# Nanobody mutations against flagellar protein FlgN

The target is flagellar protein FlgN from Myxococcota.

Target sequence: MNAEELVRTMRAALESEREAIRRLDREGVTQAAATKEQILTRVHDAPASERPALVAALSDLKIELRQNLLLLAHARDYLREAIELCHPSGRGRLEAKV

Starting nanobody, numbered sequentially: QVQLVESGGGSVQPGGSLRLSCVVSGYLFDFYSVGWFRQVPGKGLEWVSGINLIIGLTYYADSVKGRFTISQDNAKNTVYLQMNSLKPEDTAMYYCAANFVTVAFNPDRAYWGKGTQVTVSS

A model of the two together, with the target as the first chain:
């Protein structure tokens, strides 16, 4: 994956995610999260020669990623499955008292 | 390939303090959520605390709220767990784990450290 493909595909996923959040569409948010994970995995596996350009592109995208994560945190009660960022969701021992 | 290395475990008396460190190798450090988990032999894995490294939101299990603090140092690619007012019940092997911030935590997709032992006894 090159930096131009990273920017194009990540922005498309982030825009789709924002639309899904606005509509309270849990499936759309879940799909956008899966797409973003696939993109980041491809960046992680990129050849060393491509990494400086990819890191620079990710730094530019970080503000947009942060904005969507904050939107998800705000919508948490309606989109619980999609915003369980640091909690296991039923895969092992969980201590979930309020 | 991402590797996580815990350190800072050891033995301490009840009421004591320890600080655990989790060093995350790799060039995508701040695109992870990092969690601390613990396990007593013969028991299941228990979630303790977590942090989203992009936005800095922190989360705690009820059993550790007010005693433990999770934090990050991006310059050192390190997540810390400050453990104060330690109890014998906190005795466990402590693991850190990382997942991309974009998804709910999934143990099958997480990178795991090898653990560091914490022992709280008189």
């Amino acid at each position: 994956m090159n930096a131009e493909e990273l920017v194009r595909t990540m922005r498309a996923a982030l825009e789709s995610e924002r639309e899904a959040i606005r509509r309270l569409d849990r499936e759309g948010v879940t799909q956008a999260a899966a797409t973003k994970e696939q993109i980041l995995t491809r960046v992680h596996d990129a050849p060393a020669s491509e990494r400086p350009a990819l890191v620079a592109a990710l730094s530019d995208l970080k503000i947009e990623l942060r904005q969507n994560l904050l939107l998800l945190a705000h919508a948490r009660d309606y989109l619980r499955e999609a915003i369980e960022l640091c909690h296991p969701s039923g895969r092992g021992r969980l201590e979930a008292k309020v | 390939q991402v590797q996580l290395v815990e350190s800072g475990g050891g033995s301490v008396q009840p009421g004591g303090s320890l600080r655990l460190s989790c060093v995350v190798s790799g060039y995508l450090f701040d695109f992870y959520s990092v969690g601390w988990f613990r396990q007593v032999p013969g028991k299941g894995l228990e979630w303790v605390s977590g942090i989203n490294l992009i936005i800095g939101l922190t989360y705690y299990a009820d059993s550790v709220k007010g005693r433990f603090t999770i934090s990050q140092d991006n310059a050192k690619n390190t997540v810390y767990l400050q453990m104060n007012s330690l109890k014998p019940e906190d005795t466990a092997m402590y693991y850190c784990a990382a997942n991309f911030v974009t998804v709910a935590f999934n143990p099958d997709r997480a990178y795991w450290g090898k653990g560091t032992q914490v022992t709280v006894s008189s």

All structures and effects on binding are computed predictions, not measurements.

## I55L, V103L and A104V

In the starting binder, the initial reference, Ile55 (CDR2) rests on target Arg66, Leu69 and Leu70. In CDR3, Val103 touches target Ala33 and Glu37, and Ala104 touches Glu84. The predicted effect on binding is neutral, so the reference stays. The pose shifts, and Leu55 keeps the same partners, Leu103 moves to target Leu72, Ala73 and Arg76, and Val104 makes only glancing contact. Gains and losses may cancel.

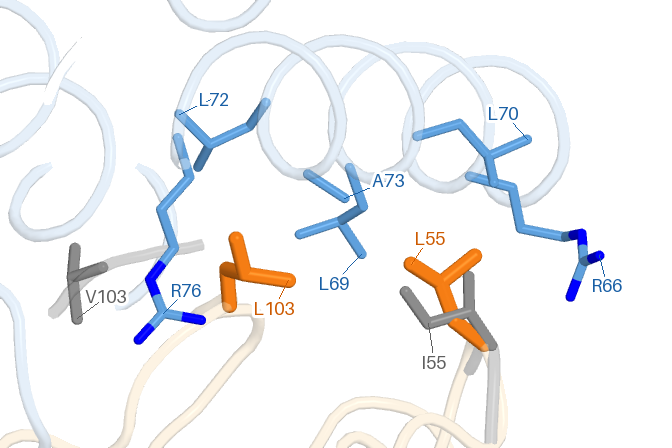
V103L and I55L near target Arg66, Leu69, Leu72 and Arg76, with the old binder overlaid on the new pose (old side chains gray, new orange, target blue). Here and below, any dashes link polar atoms that lie close in one sampled model; the text follows the consensus of the predictions, so the two can differ.

## L53I, I54L and V103L

Binder Leu53 has no steady contact, Ile54 lies against target Leu65, Arg66 and Leu69, and Val103 touches Ala33 and Glu37. Binding probably improves greatly, and this candidate becomes the reference. In a shifted pose, Ile53 remains unengaged, while Leu54 adds target Lys62 and a backbone hydrogen bond to Arg66. Leu103 covers target Leu69, Leu72 and Ala73, and its backbone bonds to Arg76. Better burial of this largely nonpolar helical face may be responsible, though no single mutation can be credited.

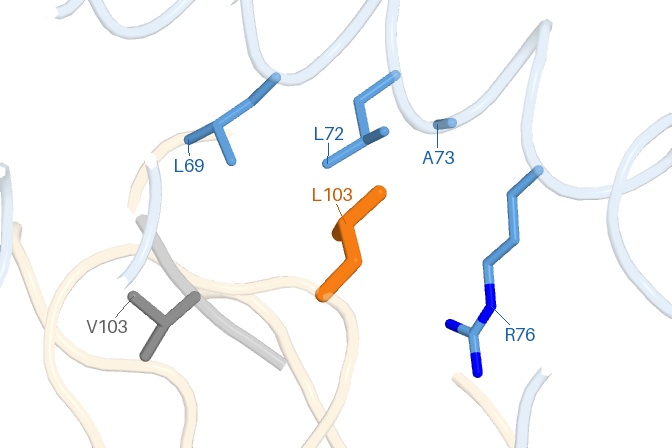
V103L with target Leu69, Leu72, Ala73 and Arg76, the old binder overlaid on the new pose.

## I55L, F100R and L103V

Binder Ile55 and Leu103 cover the target helix from Arg66 to Arg76, while Phe100 (CDR3) contacts Glu37 and Leu40. This candidate is predicted to be much less able to bind and is dropped. Leu55 keeps its partners and Arg100 forms a salt bridge with target Glu37, but Arg100 leaves Leu40 and Val103 leaves the Leu69 patch. The charge pair apparently cannot replace the lost packing.

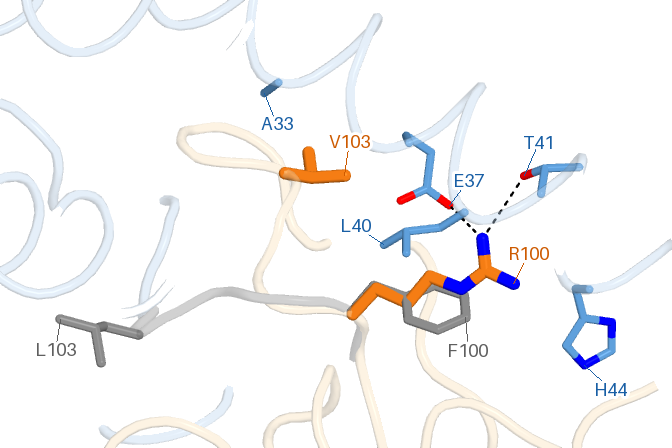
L103V and F100R near target Ala33, Glu37 and Leu40, the old binder overlaid on the new pose.

## L54F, I55T and L57W

In CDR2, Leu54 and Ile55 span target Lys62 to Leu70, and Leu57 grazes Ala73. The mutations presumably make binding far inferior to the reference and are discarded. Trp57 reaches target Leu70, but Phe54 lacks the backbone bond to Arg66, and Thr55 merely brushes Leu69. A bulky ring beside a small polar residue may fit this helix poorly.

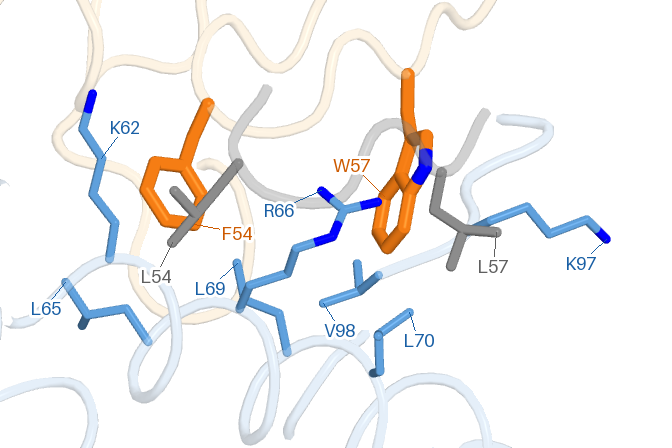
L54F and L57W with target Lys62, Leu65, Arg66, Leu69 and Leu70.

## F105P

Binder Phe105, in CDR3, only skims target Cys86. Carrying F105P, the binder has improved predicted binding and becomes the reference. Pro105 makes no steady contact as the pose shifts, so the contacts do not explain the gain. Proline may stiffen the loop in a useful shape.

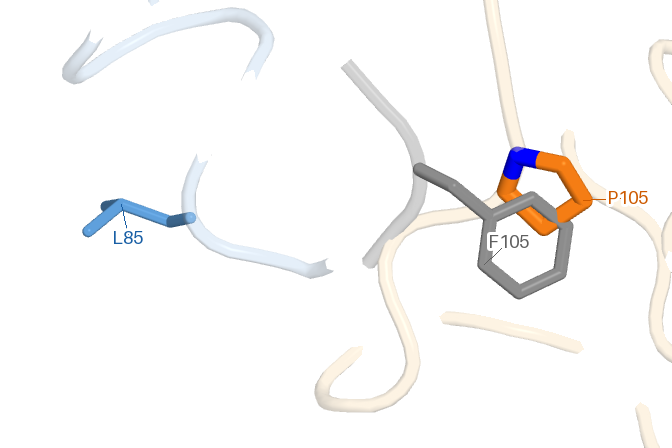
F105P with target Leu85.

## G26A, I55D and Y59D

Binder Gly26 grazes target His44, Ile55 rests on Arg66, Leu69 and Leu70, and Tyr59 contacts Arg76. The predicted effect is strongly unfavorable, and the reference stands. Ala26 has no steady partner, and both aspartates barely reach the target. Despite the nearby arginines, a short carboxylate is probably a poor cover for target Leu69 and Leu70.

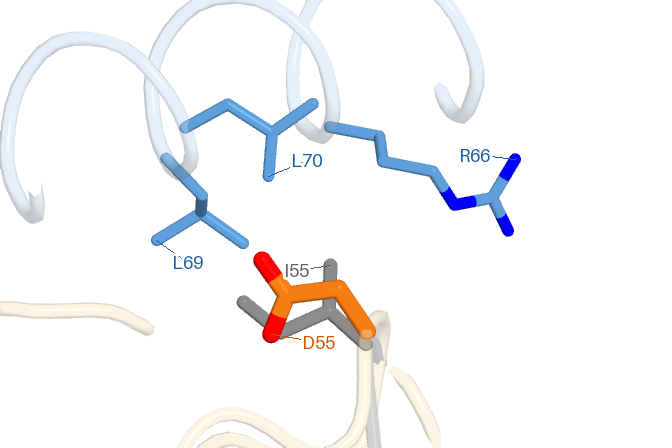
I55D with target Arg66, Leu69 and Leu70.

## D30Y, F100N and V101F

Binder Asp30 (CDR1) forms a salt bridge with target Lys62, Phe100 contacts Glu37 and Leu40, and Val101 contacts Lys36 and Leu40. Binding probably deteriorates sharply, so none is kept. Tyr30 forfeits the salt bridge, Asn100 retains only target Leu40, and Phe101 adds Leu65. The shifted pose also costs CDR1 its packing on target Val43, which may compound the loss.

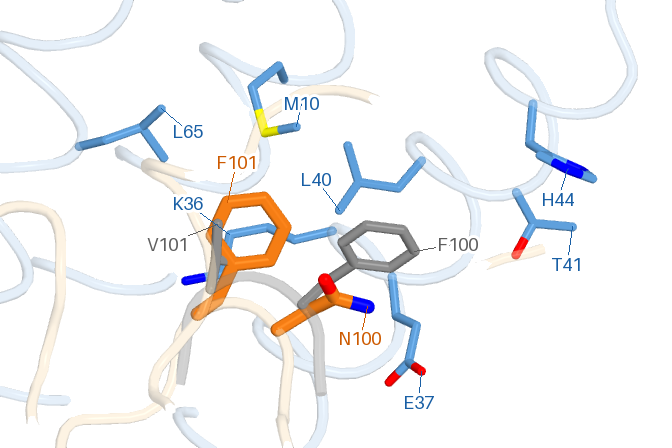
V101F and F100N with target Lys36, Glu37, Leu40 and Leu65.

## L28E, L57A and V101I

Binder Leu28 (CDR1) sits on target Val43 and His44, Leu57 grazes Ala73, and Val101 contacts Lys36 and Leu40. The candidate is thought to be far less able to bind and is set aside. Glu28 leaves its site, Ala57 has no steady contact, and Ile101 trades target Lys36 for Leu65. Placing a charge at the nonpolar Val43 site is a plausible cause.

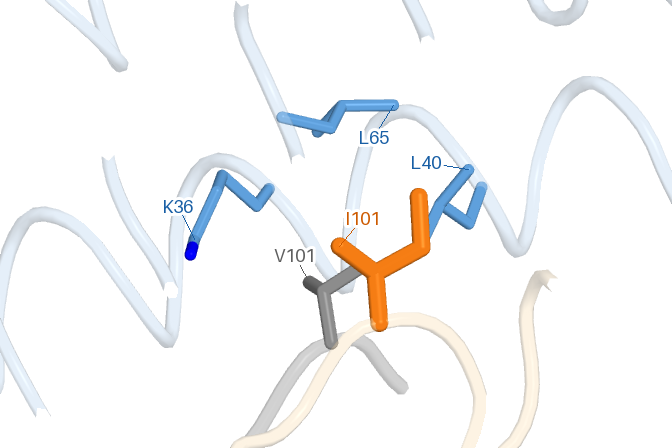
V101I with target Lys36, Leu40 and Leu65.

## P107L

Binder Pro107, in CDR3, has no steady target contact. P107L presumably makes binding inferior to the reference and is not retained. The pose shifts and Leu107 just brushes target Arg91, which explains little. The proline may help shape the loop.

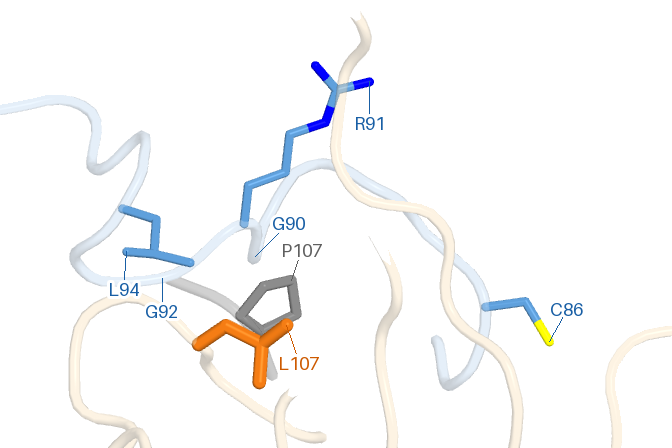
P107L with target Cys86, Arg91 and Leu94.

## F31I

Binder Phe31, in CDR1, lies against target Leu58, Lys62 and Leu65. Carrying F31I, the binder is severely impaired in predicted binding, and the reference is unchanged. Ile31 keeps target Lys62 and gains Leu40 but loses Leu58 and Leu65. The broad aromatic ring seems necessary to bridge those leucines.

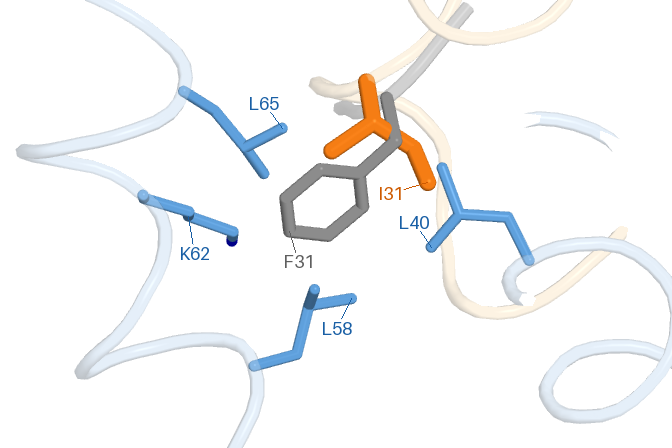
F31I with target Leu40, Leu58, Lys62 and Leu65.

## Y27S, F100L and V101I

Binder Tyr27 (CDR1) contacts target Val43, His44, Arg51 and Val55 and hydrogen bonds to the Val43 backbone. Phe100 and Val101 share target Leu40. The predicted effect is unfavorable, and the candidate is dropped. Ser27 only grazes target Arg51 and Val55, Leu100 loses Glu37, and Ile101 adds Leu65. Serine is probably too small for the tyrosine's site.

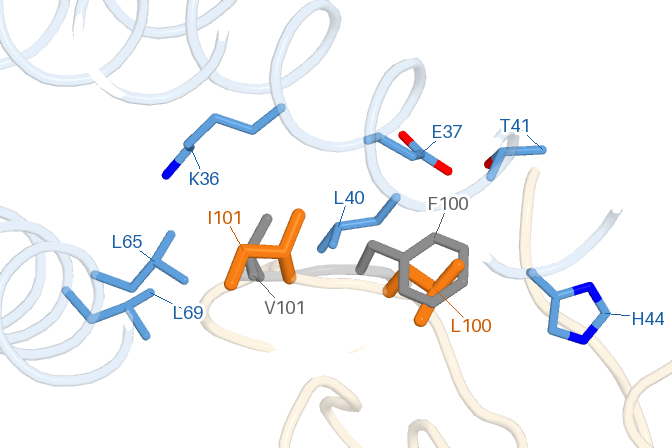
V101I and F100L with target Lys36, Glu37, Leu40 and Leu65.

## Y27S, I55M and R109K

Binder Tyr27 occupies the target's Val43 site, Ile55 rests on Arg66, Leu69 and Leu70, and Arg109 (CDR3) forms a salt bridge with Glu37. Binding probably deteriorates greatly, so the reference remains. Met55 preserves its contacts, but Ser27 holds only target Val55, and Lys109 touches Glu37 without the salt bridge. Both losses may contribute.

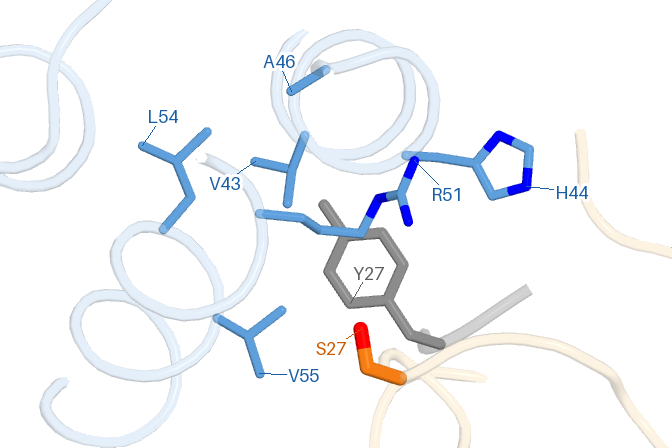
Y27S with target Val43, His44, Arg51 and Val55.

## L54E

Binder Leu54 nestles against target Lys62, Leu65, Arg66 and Leu69. L54E is thought to leave the binder much less able to bind and is discarded. Glu54 forms salt bridges with target Lys62 and Arg66 but loses Leu65. Exposed charge pairs likely fail to repay the cost of stripping water from a carboxylate and giving up nonpolar contact.

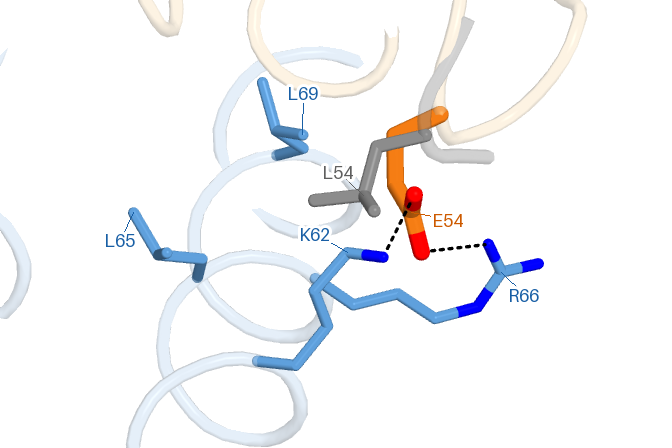
L54E with target Lys62, Leu65, Arg66 and Leu69.

## L28I

Binder Leu28 contacts target Val43 and His44. L28I presumably makes binding superior, and this candidate becomes the reference. Ile28 keeps both partners and adds target Leu40 and Leu58, while framework Gln1 and Ser25 gain hydrogen bonds to target Asp45 and His44, respectively. Branching nearer the backbone seems to fill this nonpolar site better.

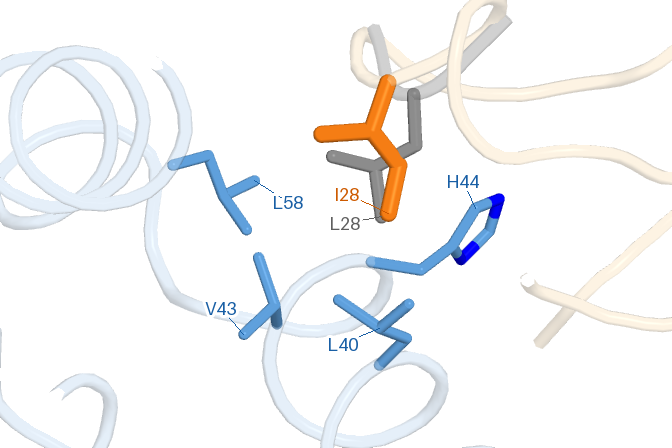
L28I with target Leu40, Val43, His44 and Leu58.

## Y32Q, I55L and L103V

Binder Tyr32 grazes target His44, Ile55 rests on Arg66, Leu69 and Leu70, and Leu103 covers Leu69, Leu72, Ala73 and Arg76. With these mutations, predicted binding is heavily impaired, and none is kept. Gln32 has no steady contact, Leu55 retains its partners, and Val103 loses target Leu69 and Arg76. Valine's shorter reach may matter, as may binder Asn99 losing its hydrogen bond to target Glu37.

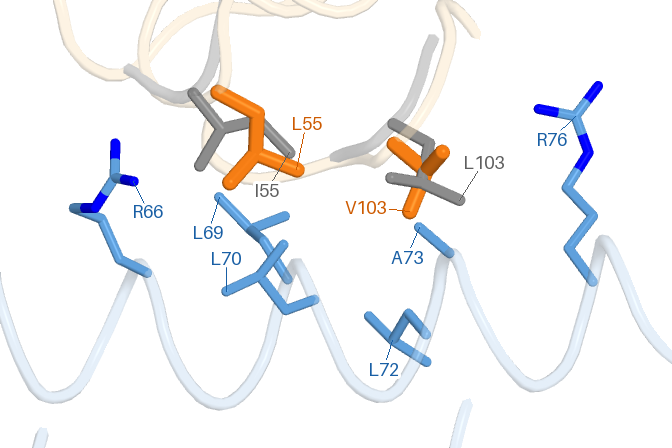
L103V and I55L with target Arg66, Leu69, Leu72, Ala73 and Arg76.

## Y27V, I55Y and T102M

Binder Tyr27 and Ile55 occupy their sites around target Val43 and Leu69, while Thr102 skims Ala33 and Leu69. The predicted effect is strongly unfavorable, and the reference stands. No reliable binding arrangement emerges, so contacts cannot explain the result.

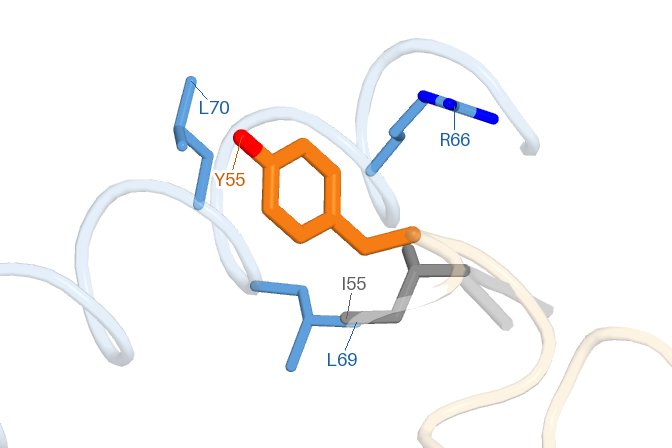
I55Y with target Arg66, Leu69 and Leu70.

## N52I

Binder Asn52, in CDR2, lightly touches target Leu69. Binding probably deteriorates sharply with N52I, which is dropped. Ile52 settles against target Leu69, yet binder Ser25 loses its hydrogen bonds to His44 and Ile28 loses Leu40. The added bulk may disturb how the neighboring loops sit.

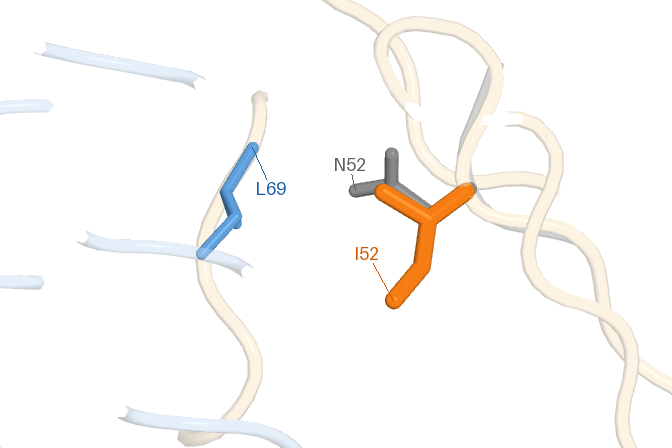
N52I with target Leu69.

## Y27R

Binder Tyr27 contacts target Val43, His44, Arg51 and Val55. Y27R is thought to leave the binder far less able to bind and is not retained. Arg27 loses the hydrogen bond to target Val43 and keeps only Arg51, placing two positive charges together. Repulsion probably adds to the cost of losing the ring.

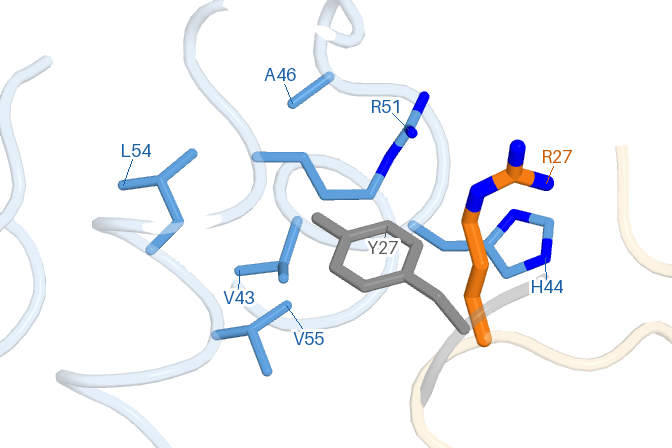
Y27R with target Val43, His44, Arg51 and Val55.

## Final design and target preferences

The best design carries L28I, L53I, I54L, V103L and F105P. It has a confidently modelled interface and is predicted to bind far better than the starting nanobody.

Final sequence: QVQLVESGGGSVQPGGSLRLSCVVSGYIFDFYSVGWFRQVPGKGLEWVSGINILIGLTYYADSVKGRFTISQDNAKNTVYLQMNSLKPEDTAMYYCAANFVTLAPNPDRAYWGKGTQVTVSS

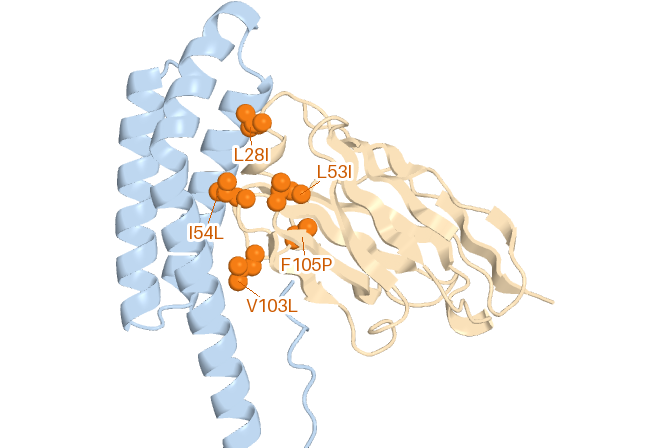
The final complex, with the target pale blue, the binder pale orange and the side chains that differ from the start as orange spheres.

The predictions favor close nonpolar packing on the target's helices. In CDR1, they favor tyrosine at 27 for its ring and its bond to target Val43, isoleucine at 28 between Leu40, Val43 and Leu58, and phenylalanine at 31 across Leu58 and Leu65. Along target Leu65 to Arg76, they favor medium aliphatic side chains: binder Leu54, Ile55 and Leu103. Binder Phe100 and Val101 cover target Leu40, and salt bridges join binder Asp30 to target Lys62 and binder Arg109 to target Glu37, although these positions change only in combinations. Proline is preferred at binder positions 105 and 107, perhaps for loop shape.

The predictions disfavor arginine beside target Arg51, smaller side chains at binder positions 27 and 31, and isoleucine at 52. They also weigh against trading nonpolar contacts for charges, even where new salt bridges form, as with binder Glu54.